# Designing a minibinder against a bacterial Aha1-like protein

Our target was the Activator of Hsp90 ATPase homolog 1-like protein from bacteria.

Target sequence: MKTLSYSTTINKPQEYVFNKLMDKSVYADWAKAWGEGMTYEGEWKEGGYMSFFDNSRGGTKVVFEVFKPHEYVKAKHIAMVNPQNIEVELTDEMMQKWIGSLEEYNFRKLNDNQTKLEVTMTVDEAFQPMFDGAWPKALGYFKDICES

Starting minibinder: MESPAAQLAREIDEHPDQNFNNPAVFVYVRAVLLAVRDGDDGPAVRRAAARLLDHRGEEEVLALASYLPGFDPEEFRRRLRRR

In silico complex, binder last:
Amino acid sequence: MKTLSYSTTINKPQEYVFNKLMDKSVYADWAKAWGEGMTYEGEWKEGGYMSFFDNSRGGTKVVFEVFKPHEYVKAKHIAMVNPQNIEVELTDEMMQKWIGSLEEYNFRKLNDNQTKLEVTMTVDEAFQPMFDGAWPKALGYFKDICES
Amino acid sequence: MESPAAQLAREIDEHPDQNFNNPAVFVYVRAVLLAVRDGDDGPAVRRAAARLLDHRGEEEVLALASYLPGFDPEEFRRRLRRR
Repeated sequence: MKTLSYSTTINKPQEYVFNKLMDKSVYADWAKAWGEGMTYEGEWKEGGYMSFFDNSRGGTKVVFEVFKPHEYVKAKHIAMVNPQNIEVELTDEMMQKWIGSLEEYNFRKLNDNQTKLEVTMTVDEAFQPMFDGAWPKALGYFKDICES
Repeated sequence: MESPAAQLAREIDEHPDQNFNNPAVFVYVRAVLLAVRDGDDGPAVRRAAARLLDHRGEEEVLALASYLPGFDPEEFRRRLRRR
């Protein structure tokens, strides 16, 4: 397992940034870093489940181990899902290493009008190029959405 | 069971807008890059590598491959281009 961190500074208050990240209406616009048509289904709460997927290949399912509104979210990846949001059997050894990966969002208040959003991935090192290619783009899109 | 190389080629053919940042697909990309690194010249690997190269371009494929253990950029490029 390797810890990867990506961050951006957004010129908006902490609550605004948190609520925008949870806003389903803008998700596809910043999650396009992972593919067109990204969506999610589930519950934004501690102990809640959430699937992040697209209509063509599916995606991943998490459980929220920690959910502190406006401040911090910790998700654990527990399954892969198909395009119909149904959990799939993992037969590939590398896909099995995806299970147990951690995804954390930290919303640090820098001042009343600035938030540092830090995303931390704890993953098998083989997945690093996937995130180095995607998270900087996604955070750039998200910053633009917040500040537009 | 379809090989990772055959799966990647099919994914590219069926989803031309694919950017391969999804873990379900990225494992196939990594498998093909490892096969190219190791000099696998089988038809499935050749087809998948050619499609990946056409889809992403040589610079991006080399950048992805640079994360592999034992990556040799000149040898990898030589093996990639023969596809």

All the structures and binding effects I describe were computed by a prediction model, not measured at the bench.

## 1. N19F

We began with N19F, which was far inferior to the parent sequence by the score. The binder's loop residue N19 had hydrogen-bonded to the backbone of target A33 and rested against W34. With phenylalanine, the model could no longer place the binder reliably. A bulky ring cannot supply that hydrogen bond, which may explain the loss.

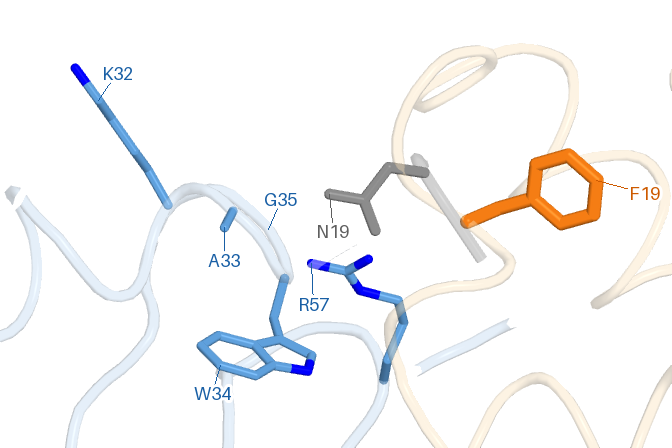
N19F beside target K32, A33, W34 and R57, with the old side chain gray, the new one orange and target residues blue. The close-ups each come from a single predicted structure, whose polar contacts are dashed; some don't hold up in repeat predictions, and the text doesn't count them.

## 2. F20Y

Next door, F20Y left the score about level. The binder's F20 had only grazed target M130, and tyrosine made no lasting contact, while binder P23 slipped off target F127. Apparently this loop position contributed little directly. We kept the parent sequence.

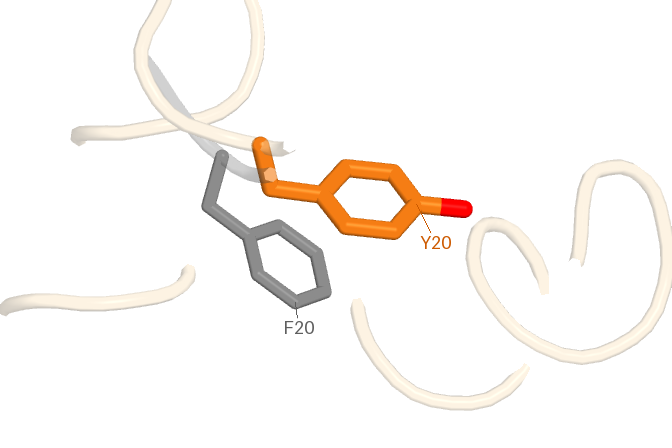
F20Y, with no target residue near enough to draw.

## 3. V25N/F26L/Y28V

By the score, V25N/F26L/Y28V was greatly inferior. In the binder's second helix, F26 had lain against target F127, P129 and M130, whereas V25 had just brushed R57 and Y28 had no regular partner. The variant had no dependable bound arrangement. Removing an aromatic ring from that nonpolar patch is a plausible cause, but three simultaneous changes leave the blame unassigned.

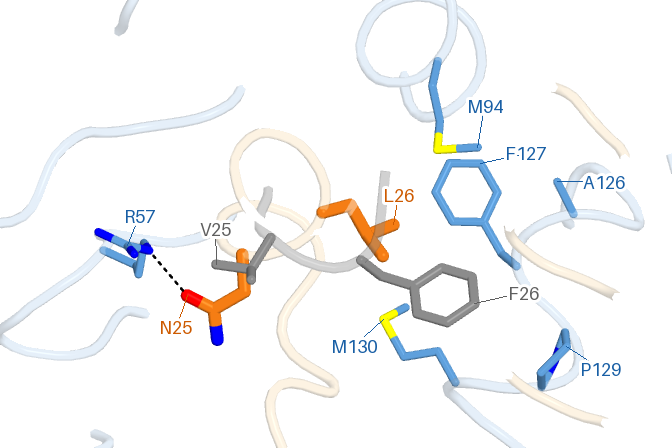
F26L and V25N near target R57, F127, P129 and M130.

## 4. P23W

P23W also proved far inferior to the parent sequence. At the start of the binder's second helix, P23 had nestled among target W98, F127 and M130, and with tryptophan the docking became uncertain. Both residues are hydrophobic, so I suspect size and shape: proline is compact and suits a helix's first turn, while tryptophan needs much more room.

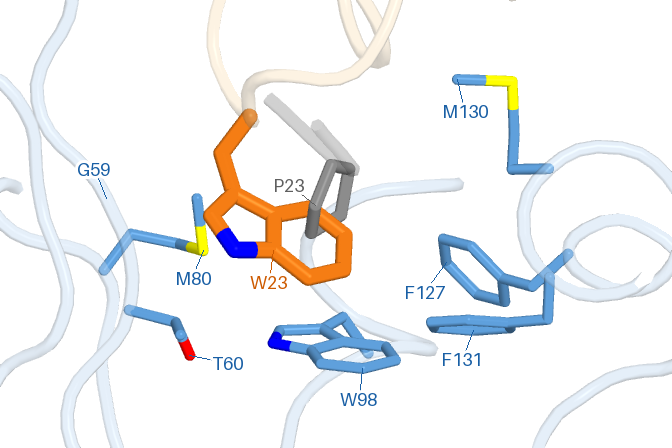
P23W among target M80, W98, F127 and M130.

## 5. A24R

With A24R, the score was essentially unchanged. The binder's A24, in the second helix, had lightly touched target M80 and M95. Arginine reached farther, leaning on M80 and hydrogen-bonding to the backbone of target R57, but binder P23 lost its contact with F127. Gain and loss may have cancelled, and the parent sequence stayed.

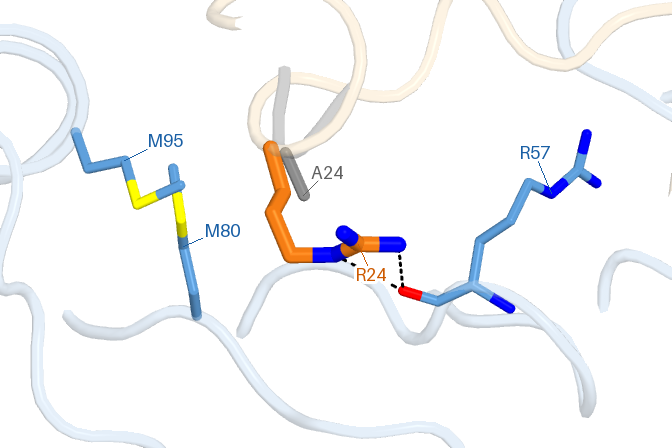
A24R near target R57, M80 and M95.

## 6. Y67I

The score marked Y67I as markedly inferior. From the binder's fourth helix, Y67 had covered target Q128 and P129 and formed a hydrogen bond with D132. Isoleucine left the model unsure where the binder belonged. It lacks both the flat ring, a good partner for proline, and the hydroxyl, so either loss could have mattered.

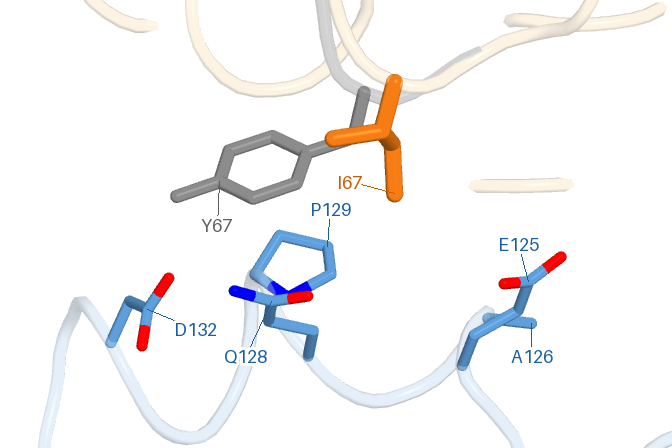
Y67I laid onto the earlier design's pose, near target Q128, P129 and D132.

## 7. A44E

A44E was neither superior nor inferior to speak of. Neither alanine nor glutamate at this spot in the binder's third helix kept in touch with the target, so the added charge presumably had nothing there to attract or repel. We did not carry it forward.

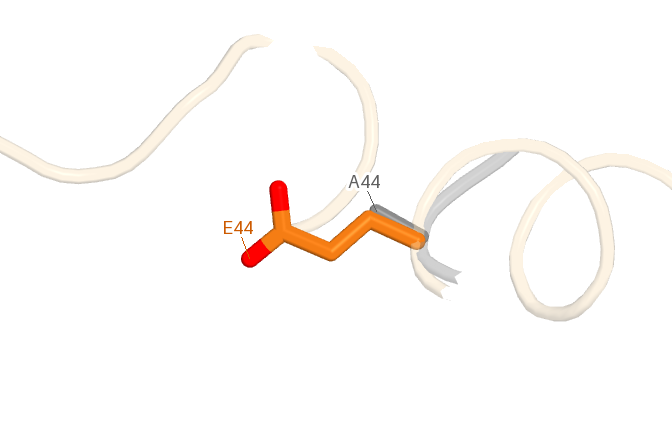
A44E, with no target residue within drawing range.

## 8. H15K/N22A/Y67F

The combination H15K/N22A/Y67F came out far inferior by the score. In the binder's loop, H15 had rested on target S56 and R57, and N22 had hydrogen-bonded to the G58 backbone. Farther along, Y67 had bonded to target D132. No trustworthy complex emerged for the variant. Alanine and phenylalanine each removed a hydrogen-bonding group, and lysine brought positive charge near R57, but we cannot separate those effects.

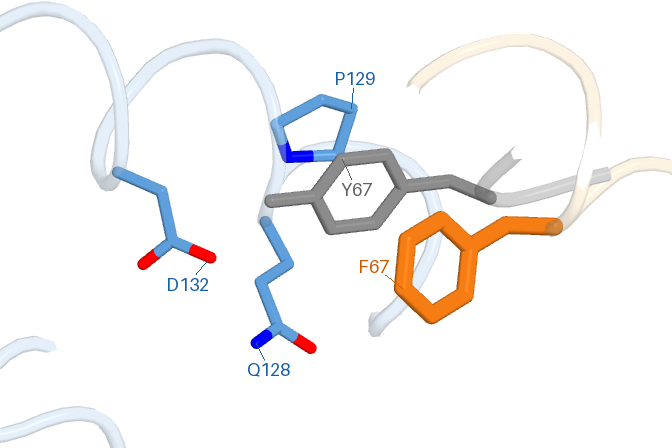
Y67F superimposed on the earlier design's pose, beside target Q128, P129 and D132.

## 9. A63R

A63R was far superior by the score and became the new parent sequence. Alanine, in the binder's fourth helix, had made no sustained contact. Arginine hydrogen-bonded to the backbone of target P129, and the neighboring binder L64 now settled against that proline too. A long hydrogen-bond donor probably secured this edge of the interface, and the nearby acidic D132 may have welcomed its charge.

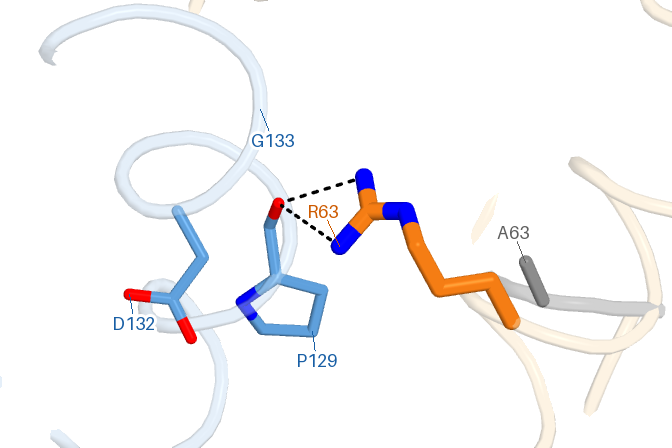
A63R near target P129, D132 and G133.

## 10. R63D

At the same position, R63D was far inferior to the new parent sequence. The binder lost both its hydrogen bond to target P129 and the L64 contact. Aspartate is short and negative, and cannot donate to a backbone carbonyl. That fits the idea that this site rewarded reach and a donor, which alanine had also lacked. R63 stayed.

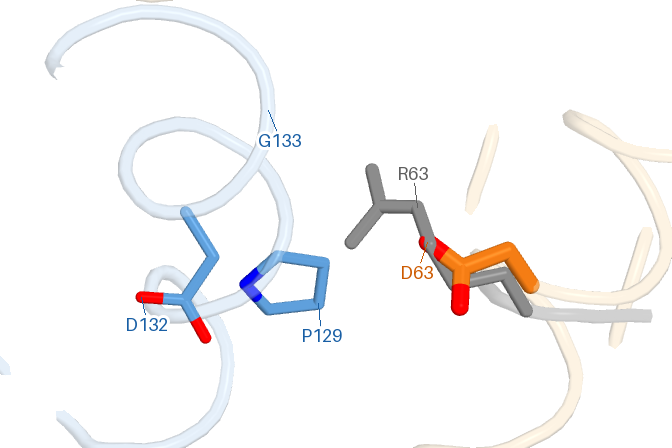
R63D near target P129, D132 and G133.

## 11. V27S

The score hardly moved for V27S. Valine, in the binder's second helix, had touched target M94 and M95, and the smaller, polar serine kept only M94. Meanwhile, binder F26 and R30 each picked up contact with M94, perhaps making up the difference. We retained valine.

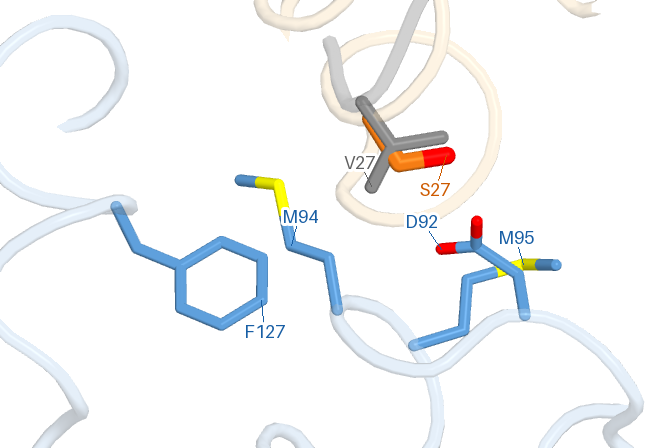
V27S near target M94, M95 and F127.

## 12. E11D

E11D roughly tied with the parent sequence. In the binder's first helix, E11 had only skimmed target R57, whereas aspartate sat against it and formed a salt bridge. Binder N19 gained a hydrogen bond to the target's K32 backbone, but binder Q18 lost contact with R57. The salt bridge thus brought no net predicted benefit, possibly because exposed charges must give up water to pair. The change was set aside.

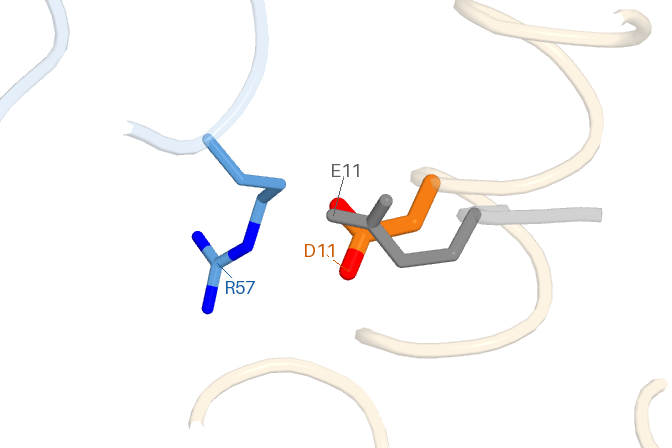
E11D beside target R57.

## 13. R56I

R56I was superior by the score, and we carried it forward alongside A63R. Neither arginine nor isoleucine at this position in the binder's third helix made steady contact with the target. The contacts do not explain the gain, although an effect on the binder's own fold or charge is conceivable.

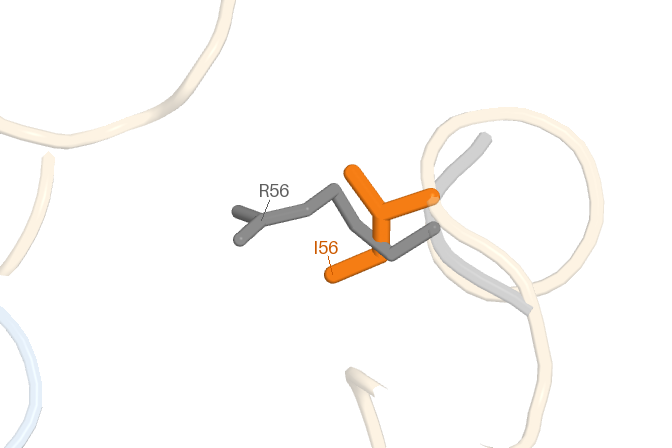
R56I, with no target residue close enough to show.

## 14. H15Q/D17Y/N22W

For H15Q/D17Y/N22W, the score was far inferior to that of the parent sequence. All three changes lay in the binder's loop. H15 had leaned on target S56 and R57, D17 had glanced off E36, and N22 had lightly touched R57, G58, M80 and M130. The variant's placement was unreliable. Two large rings may have crowded the loop, though no single change can be held responsible.

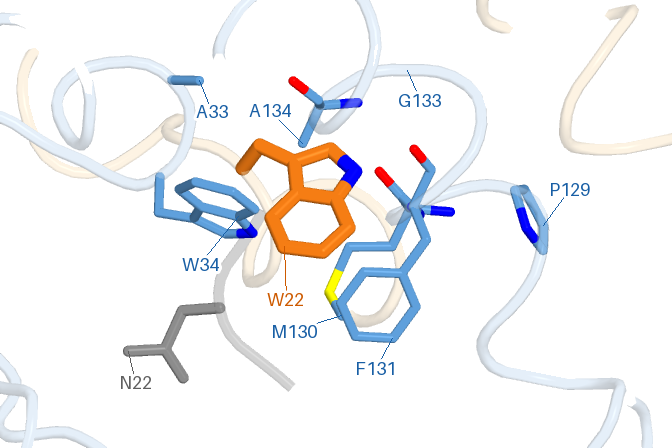
N22W laid onto the earlier design's pose, near target A33, W34, M130 and A134.

## 15. E11Y/V27W/L64Y

E11Y/V27W/L64Y was inferior by the score. On the binder, Y11 lay against target R57, which glutamate had scarcely reached. W27 kept valine's contacts with target M94, M95 and F127 and added A126, while Y64 touched P129 as leucine had. Binder Q18 also gained a hydrogen bond to target S56, and the N19 backbone gained one to R57. So more contact did not mean better predicted binding. The extra bulk may have strained the fit, but the contacts identify no culprit. We kept none of these changes.

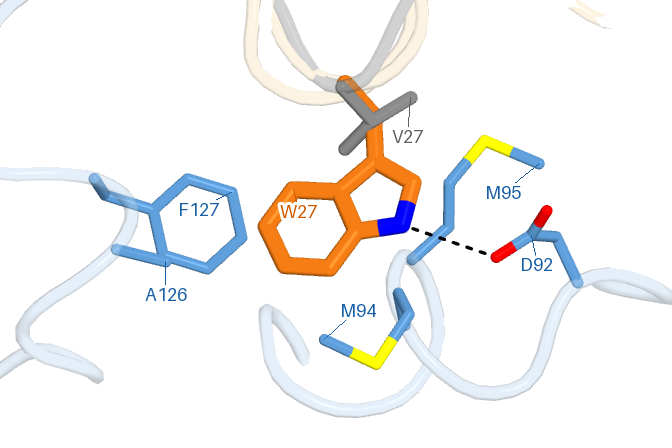
V27W near target M94, M95, A126 and F127.

## 16. E11Y/F20L/A24R

The score rated E11Y/F20L/A24R superior, and all three changes were kept. The binder's Y11 again lay on target R57, where a ring can pair favorably with a positive charge. L20, like phenylalanine, only grazed target M130. R24 traded alanine's contact with target M95 for G59, M80 and V81, and hydrogen-bonded to the R57 backbone. Binder Q18 also settled against target G35 and E36, bonding to the E36 backbone.

Remember that A24R alone had been neutral in an earlier parent sequence, and E11Y had appeared in an inferior combination. The credit therefore belongs to the set.

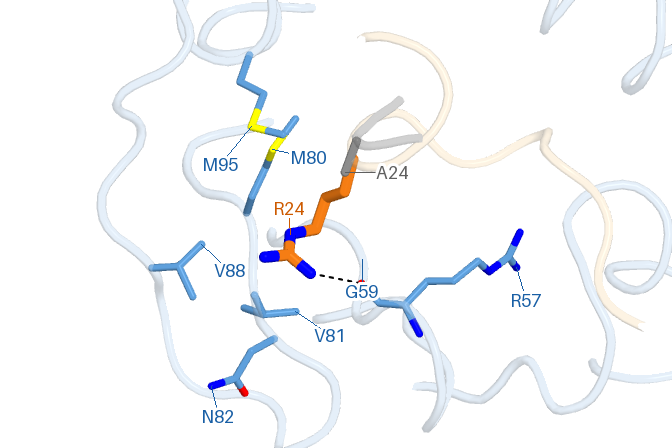
A24R near target R57, G59, M80 and V81.

## What this target wants from a binder

The best design carried E11Y/F20L/A24R/R56I/A63R. It was far superior to the start by the score, and its interface was confidently predicted.

Final sequence: MESPAAQLARYIDEHPDQNLNNPRVFVYVRAVLLAVRDGDDGPAVRRAAARLLDHIGEEEVLRLASYLPGFDPEEFRRRLRRR

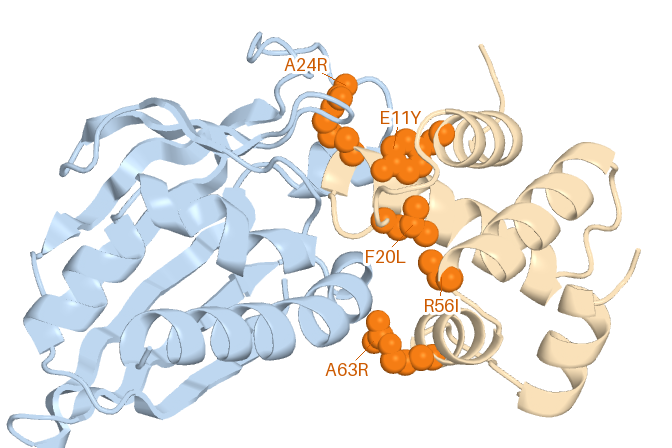
The final complex, with the target pale blue, the binder pale orange and side chains that differ from the start as orange spheres.

Let me leave you with what the predictions favored. In the binder's loop, they favored small amides: N19 and N21 bonding to the target backbone at A33, and N22 to G58. Of these, only N19 was tested alone. Around target R57, the binder's Y11 and R24 were favored as part of a combination.

In the center, the predictions favored a compact P23 against target M80, W98 and M130. Beside it, binder F26 covered P129 and M130, although its role was never isolated. Position 27, facing the target's M94 and M95, tolerated either valine or serine.

At target P129 and D132, the favored binder residues were R63, a long donor and the largest single improvement, and Y67, with its ring and hydroxyl, while L64 added nonpolar contact. Away from the interface, I56 helped for reasons we could not see.

The predictions argued against phenylalanine at binder position 19, tryptophan at 23, aspartate at 63 and isoleucine at 67. They also warned against adding bulk or contacts for their own sake, since a well-placed hydrogen bond and a side chain of fitting size seemed to matter more.